The target is the antiterminator LoaP from Eubacteriales.

Target sequence: MWYAVQVETGKESVIKDYCSKLVNRTTYNDIFVLRFNKVKKFYGKWHQESKVMFPGYIFIDTDTPEQVYEALKKVPAFTSLLGRDKDSFVPIERSKEELFREMVNDNYEIAMSCGLIEGDKVTITDGPLAGKEAMICKINRHKRAATLNVEMFGDKVGVTVGLEVVEKKD

Starting minibinder sequence: DEEKEIMNDYLNGDLKDDEDVDDMAEILYDLYKKKGGKDPEKFFKKLEKLAKKELKKHKKLFKKVYKLFLKMQ

Here is the predicted structure of the unmutated complex.
């Protein structure tokens, strides 16, 4: 089962690596950062990027969340967070865990998808968004990105993912 | 009209911070050069006309887009 752990924004990878060294490996299946791939144009050329999907969060897959939580309280990065009386370790709904498991690769990254637009309808022809067109609430063809509407952390969240529209027909 | 599509896309959720300003300026510069670009002020006057209503909400950030676009000359 996945648990979200609140961390300082911008330090997700560093804190994930630190936790991987300090938390007993027998208490968890994996510690990871959810990411997405996108492209960015720079001096006329497209460059691939990997971006954090949920800034300020890392994730832990564990069957023993109580043991992981007690270990996290001993990690200096979480000692100052826990001193603020904020619950920084929360379970992810199983429907959302299943959704992201379907979309991520082995590195917990959502790769670029490819699709086409006919009138007002988008169809994903290749990639992790295939079959999930109803979740897409916005496409910016020039940025090569889509926004998914997802309920996470008790709220509706717009999640950015990469999307290449390879054909547009009116 | 590709200008209208770009303005619609960015002014409806994709112009929120300085990273978005950089992205939008790059895309608009590519389009400008593709069309043989000779008059940046005229090009941006067209953009402002296309986006009248929505531009009021993004006035500061779009002004940054224009300034960055001019530096790409």
């Amino acid at each position: 089962m996945w648990y979200a752990v609140q961390v300082e924004t911008g330090k997700e990878s560093v804190i994930k690596d630190y936790c991987s060294k300090l938390v007993n490996r027998t208490t968890y299946n994996d510690i990871f950062v959810l990411r997405f791939n996108k492209v960015k144009k720079f001096y006329g050329k497209w460059h691939q990027e990997s971006k954090v999907m949920f800034p300020g969060y890392i994730f832990i897959d564990t069957d023993t969340p109580e043991q992981v939580y007690e270990a996290l309280k001993k990690v200096p990065a979480f000692t100052s967070l826990l001193g603020r009386d904020k619950d920084s370790f929360v379970p992810i709904e199983r429907s959302k865990e299943e959704l992201f498991r379907e979309m991520v690769n082995d590195n917990y990254e959502i790769a670029m998808s490819c699709g086409l637009i006919e009138g007002d309808k988008v169809t994903i022809t290749d990639g992790p968004l295939a079959g999930k067109e109803a979740m897409i609430c916005k496409i910016n063809r020039h940025k090569r990105a889509a926004t998914l509407n997802v309920e996470m952390f008790g709220d509706k969240v717009g999640v950015t993912v990469g999307l290449e529209v390879v054909e547009k027909k009116d | 009209d590709e200008e209208k599509e770009i303005m619609n896309d960015y002014l409806n959720g994709d112009l929120k911070d300085d990273e978005d300003v950089d992205d939008m300026a790059e895309i608009l510069y590519d389009l400008y050069k593709k069309k043989g670009g000779k008059d940046p002020e005229k090009f941006f006057k067209k953009l402002e006309k296309l986006a009248k209503k929505e531009l009021k909400k993004h006035k500061k950030l779009f002004k940054k887009v224009y300034k960055l676009f001019l530096k790409m000359q």

Nothing here was measured: every structure and outcome comes from a model that predicts protein structures.

Round 1 tests Y10W in the binder's first helix, where Tyr10 only grazes the target's Asn140, His142 and Lys143. The variant comes out behind the starting design in the prediction, so the start remains the baseline. The model cannot place the mutant reliably, perhaps because the larger indole ring fits poorly beside this target loop.

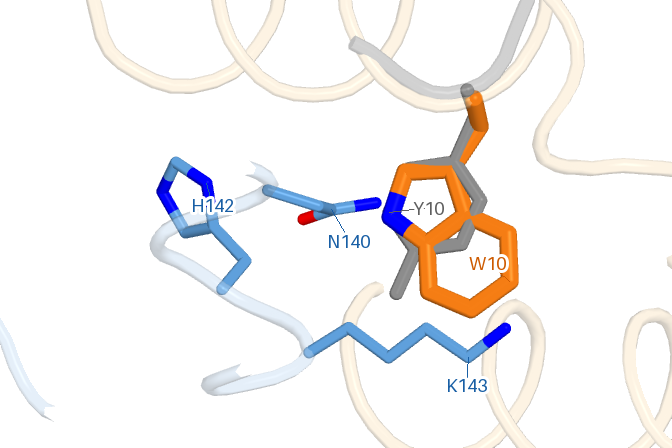
Y10W beside the target's Asn140, His142 and Lys143, with the old side chain in gray, the new one in orange and target residues in blue. Each close-up shows one of several predicted models, with close polar atoms joined by dashes; the text goes by what most predictions agree on, which may be fewer bonds.

Round 2 makes D30E in the second helix. Binder Asp30 lies against the target's Lys41 and forms a salt bridge with it. In the prediction this mutation falls far behind, with no dependable docking. Since the charge is unchanged, the pairing may depend on the shorter reach of aspartate.

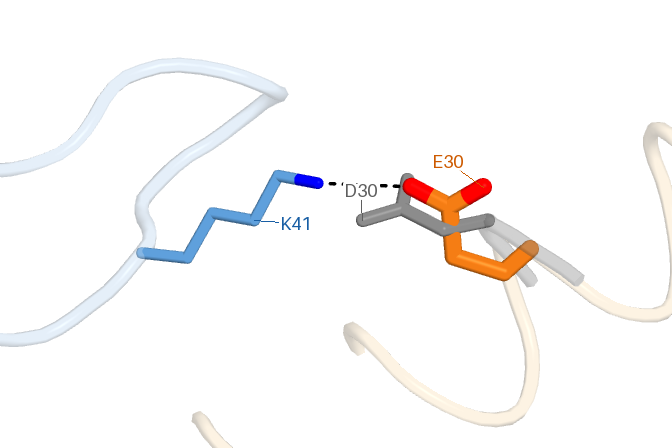
D30E next to the target's Lys41.

Round 3 is D9W. Asp9, in the binder's first helix, rests on the target's Asn140 and hydrogen bonds through its backbone to target Lys138. Tryptophan comes out far behind the baseline, and its complex is uncertain. A bulky neutral ring is probably a poor substitute for an acid beside this polar, positively charged stretch.

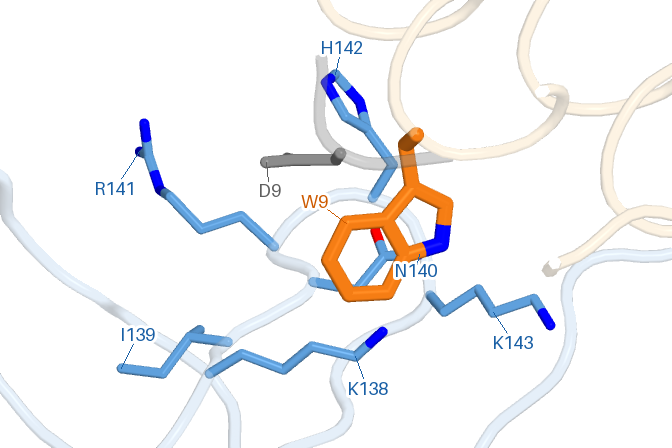
D9W with target residues Lys138 through Lys143.

Round 4 combines E2Q+E19S. Binder Glu2 touches and hydrogen bonds to the target's His142, while binder Glu19 forms a salt bridge with target Lys51 and sits near the like charge of target Glu49. The pair lands far behind in the prediction and has no settled position on the target. Losing either acid could be responsible.

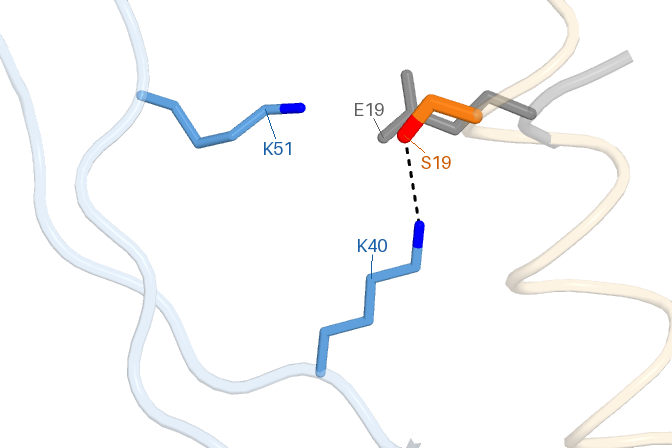
E19S near the target's Lys40 and Lys51.

Round 5 tries D14E+I27Y. Asp14, in a binder loop, forms salt bridges with the target's Lys138 and Lys143 and a hydrogen bond with its Asn140. Ile27, in the binder's second helix, leans on target His142. The prediction puts this variant far behind, without a trustworthy arrangement. Both side chains grow, so crowding at either site is plausible.

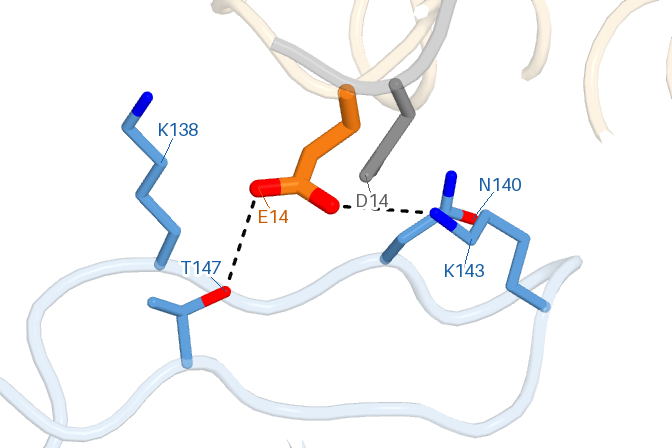
D14E among the target's Lys138, Asn140, Lys143 and Thr147.

Round 6 makes E19Q alone, changing the binder glutamate that pairs with target Lys51 near target Glu49. It comes out far behind, and no reliable complex emerges. Glutamine keeps roughly the same shape without the charge, which suggests that the attraction to Lys51 outweighs any repulsion from Glu49.

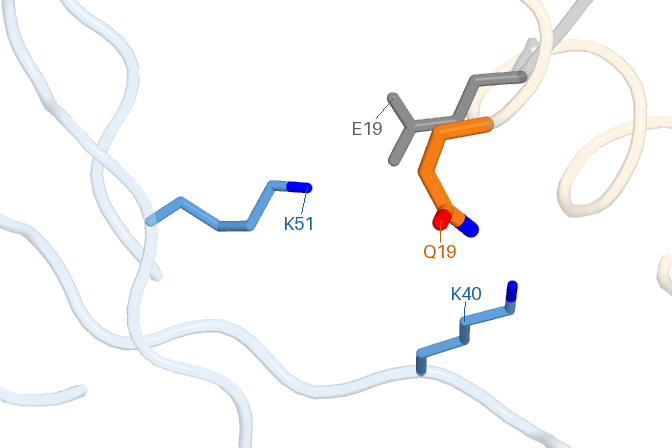
E19Q with the target's Lys40 and Lys51.

Round 7, E19R, reverses the charge of the same binder residue facing the target's Lys51 and Glu49. Arginine also ends up far behind in the prediction, its placement unclear. It could in principle pair with Glu49, but the likelier effect is to turn the attraction to Lys51 into repulsion.

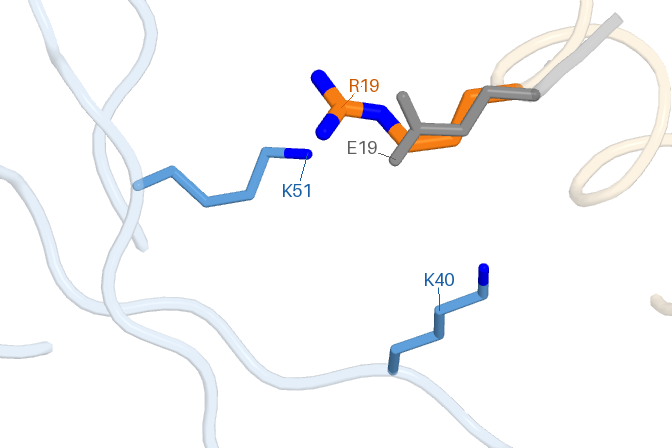
E19R laid onto the baseline's pose, near the target's Lys40 and Lys51.

Round 8 tests D23E in the second helix, where binder Asp23 only brushes the target's Lys38, Lys40 and Lys143. The variant comes out about level with the baseline and is not carried forward. Glu23 reaches a salt bridge with Lys38 and rests against the other two lysines, and binder Glu19 gains a salt bridge with target Lys40. The contacts do not explain why these additions bring no advantage.

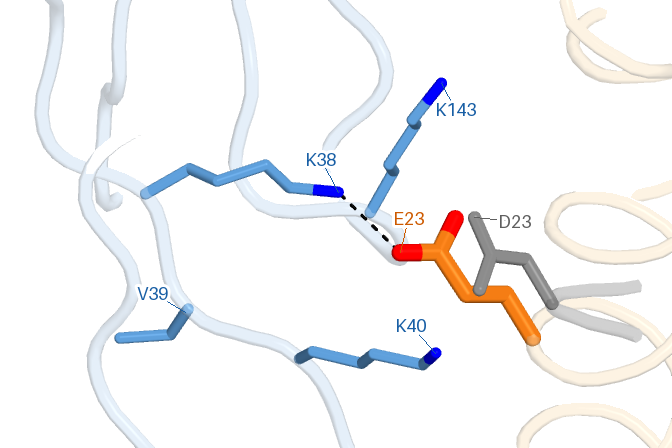
D23E beside the target's Lys38, Val39, Lys40 and Lys143.

Round 9 is E5W. Glu5, in the binder's first helix, pairs with the charge of target Arg141 and touches target His142. This mutation leaves the design far behind in the prediction, with no credible docking. Whatever surface tryptophan offers apparently cannot replace the salt bridge.

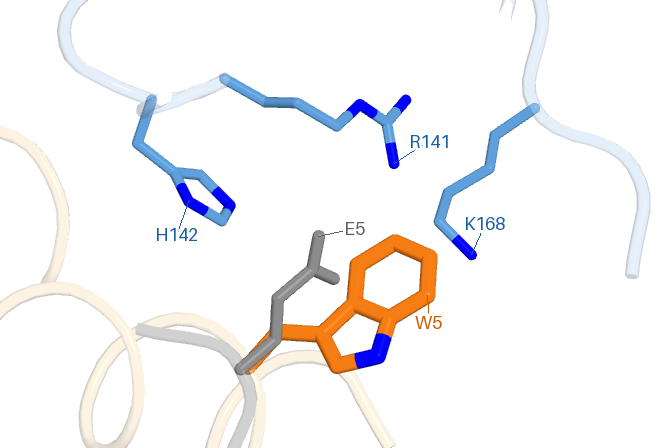
E5W with the target's Arg141, His142 and Lys168.

Round 10 makes E2K at the binder glutamate that hydrogen bonds to the target's His142. Lysine comes out far behind, and the model is unsure where the binder sits. The charged amine cannot accept a hydrogen bond as glutamate does, and it may also be repelled by the basic loop around His142.

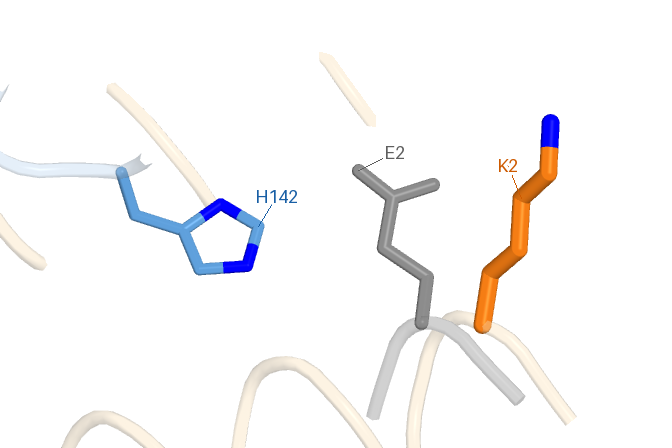
E2K next to the target's His142.

Round 11 tries I27L, replacing the binder isoleucine that lies against target His142. In the prediction the variant trails far behind and lacks a well-defined complex. Leucine has the same size and a similar hydrophobicity but branches farther from the backbone, so exact shape seems to matter here.

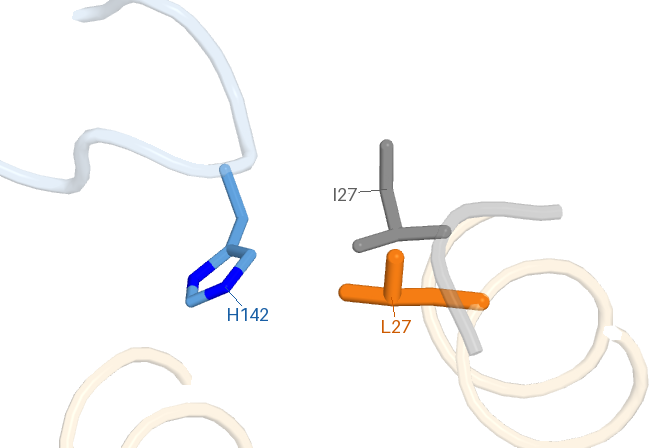
I27L beside the target's His142.

Round 12 combines E19I+E26A in the second helix. Binder Glu19 pairs with the target's Lys51, and binder Glu26 rests on its Lys41. Together the mutations come out far behind, with no convincing placement. The earlier single mutations at position 19 suggest that losing that acid would be enough, leaving the effect of alanine unknown.

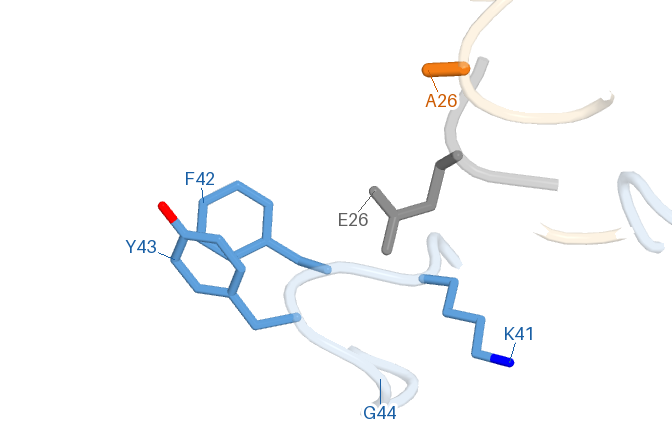
E26A laid onto the baseline's pose, with the target's Lys41, Phe42, Tyr43 and Gly44.

Round 13 is D14P, at the binder loop residue that engages the target's Lys138, Asn140 and Lys143. The prediction places proline far behind and yields no firm pose. Proline can make neither the salt bridges nor the side-chain hydrogen bond, and its ring may also distort the loop.

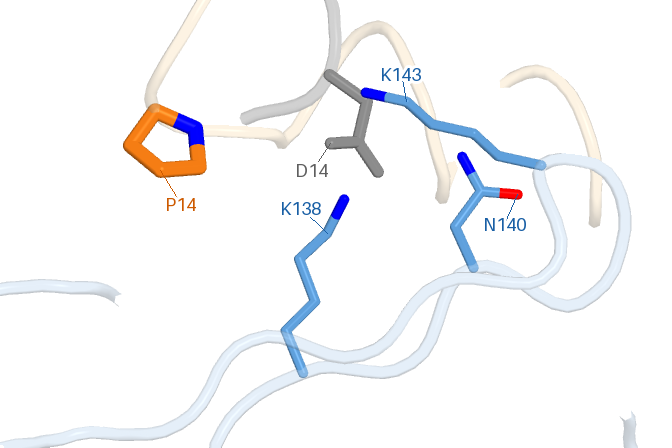
D14P laid onto the baseline's pose, near the target's Lys138, Asn140 and Lys143.

Round 14 tests E2H, again replacing the binder glutamate that touches and hydrogen bonds to target His142. Histidine comes out far behind, with a complex too uncertain to read contacts from. Every variant lacking Glu2 has fared poorly, consistent with a preference for negative charge here.

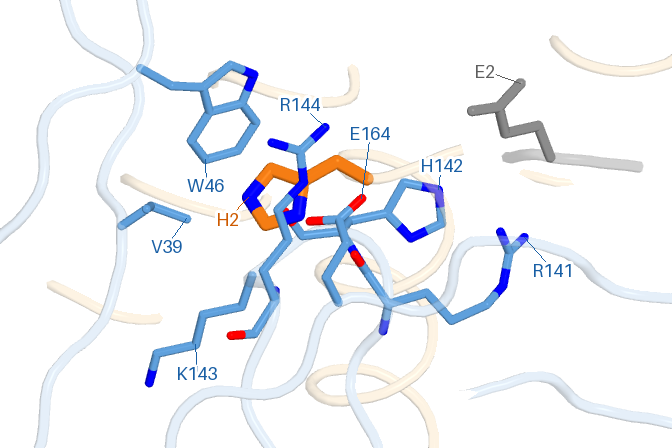
E2H laid onto the baseline's pose, with target residues including Trp46, Arg141, His142 and Lys143.

Round 15 makes D9E. Binder Asp9 contacts the target's Asn140 and, through its backbone, the target's Lys138. Glutamate comes out ahead in the prediction, and this variant becomes the baseline. Glu9 lies along target Asn140 and Arg141 and hydrogen bonds to the backbone of Arg141 and to target His142, while binder Tyr10 now settles against Asn140. The extra methylene probably carries the acid far enough into the loop to accept hydrogen bonds, which a tryptophan side chain could not do.

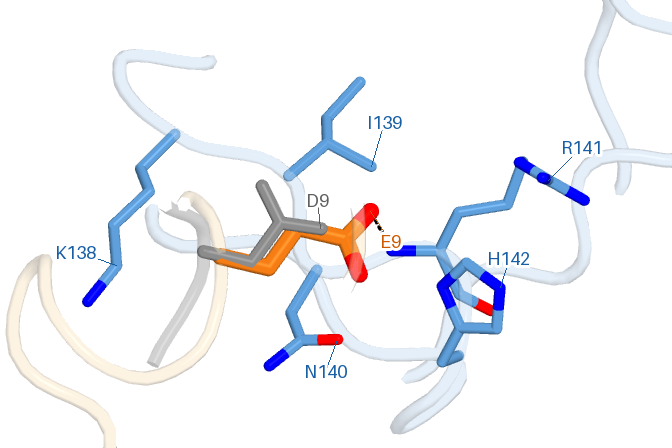
D9E with target residues Lys138 through His142.

Round 16 adds N8D+D39S. Neither Asn8 in the binder's first helix nor Asp39 in one of its loops has a steady contact with the target. The pair moves ahead of the baseline in the prediction, and both mutations are kept alongside D9E. The new residues make no lasting target contact either, so the contacts do not explain the gain, and neither mutation can be credited alone.

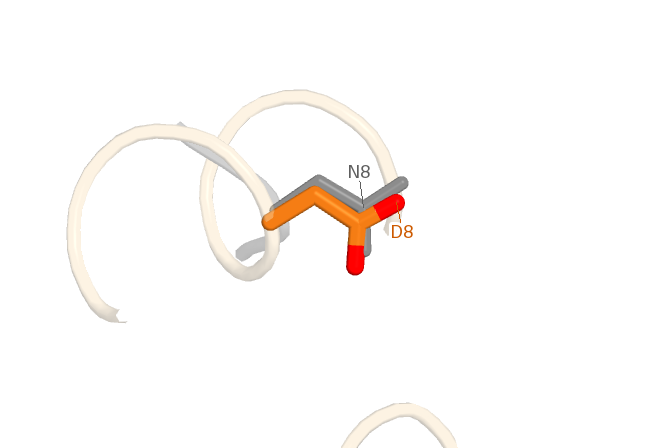
N8D, with no target residue close enough to be drawn.

Round 17 tries E26H. In the current baseline, binder Glu26 rests on the target's Lys41 and Phe42 and hydrogen bonds to the backbone of its Tyr43. The prediction puts histidine ahead, and the mutation joins the baseline. His26 keeps those contacts and also lies against Tyr43. Binder Tyr29 and Met72 now touch Tyr43 too, and binder Asp22 gains a salt bridge with target Lys40. The imidazole ring plausibly helps gather a small cluster around the tyrosine while still offering a hydrogen bond.

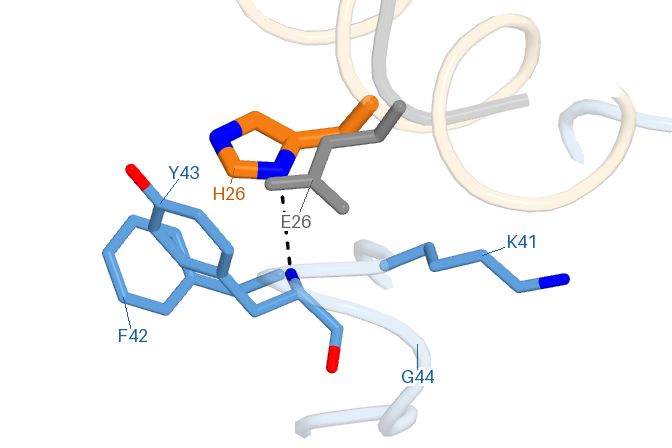
E26H beside the target's Lys41, Phe42, Tyr43 and Gly44.

The best design overall carries N8D+D9E+E26H+D39S. It comes out far ahead of the start in the prediction, and its interface is modelled with confidence.

Final sequence: DEEKEIMDEYLNGDLKDDEDVDDMAHILYDLYKKKGGKSPEKFFKKLEKLAKKELKKHKKLFKKVYKLFLKMQ

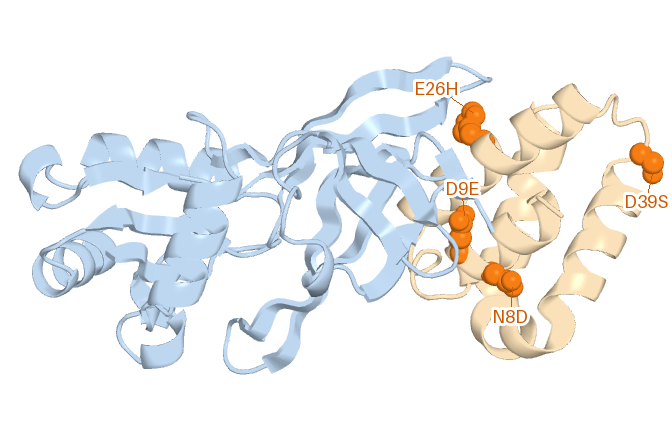
The whole final complex, with the target in pale blue, the binder in pale orange and the side chains that differ from the start as orange spheres.

The predictions favor a binder that presents well-placed acids to two basic patches on LoaP. At the first, target Lys138 to Lys143, binder Glu2 hydrogen bonds to His142, Glu5 pairs with Arg141, and Asp14 and Asp20 pair with Lys143. Binder position 9 does best with glutamate, which reaches the backbone of the target loop. Binder Ile6 and Ile27 give target His142 a hydrophobic surface, with isoleucine preferred over leucine at 27.

At the second patch, target Lys40 to Lys51, the favored binder has Glu19 facing Lys51, Asp22 facing Lys40 and the short Asp30 facing Lys41. Histidine suits binder position 26, where it joins binder Tyr29 and Met72 around the target's Tyr43.

The changes to avoid, by these predictions, are removing or reversing the charge at binder positions 2 and 19, placing tryptophan at 5, 9 or 10, and putting proline at 14. Side-chain length needs judging site by site, since the same change from aspartate to glutamate comes out ahead at position 9, level at 23 and far behind at 30.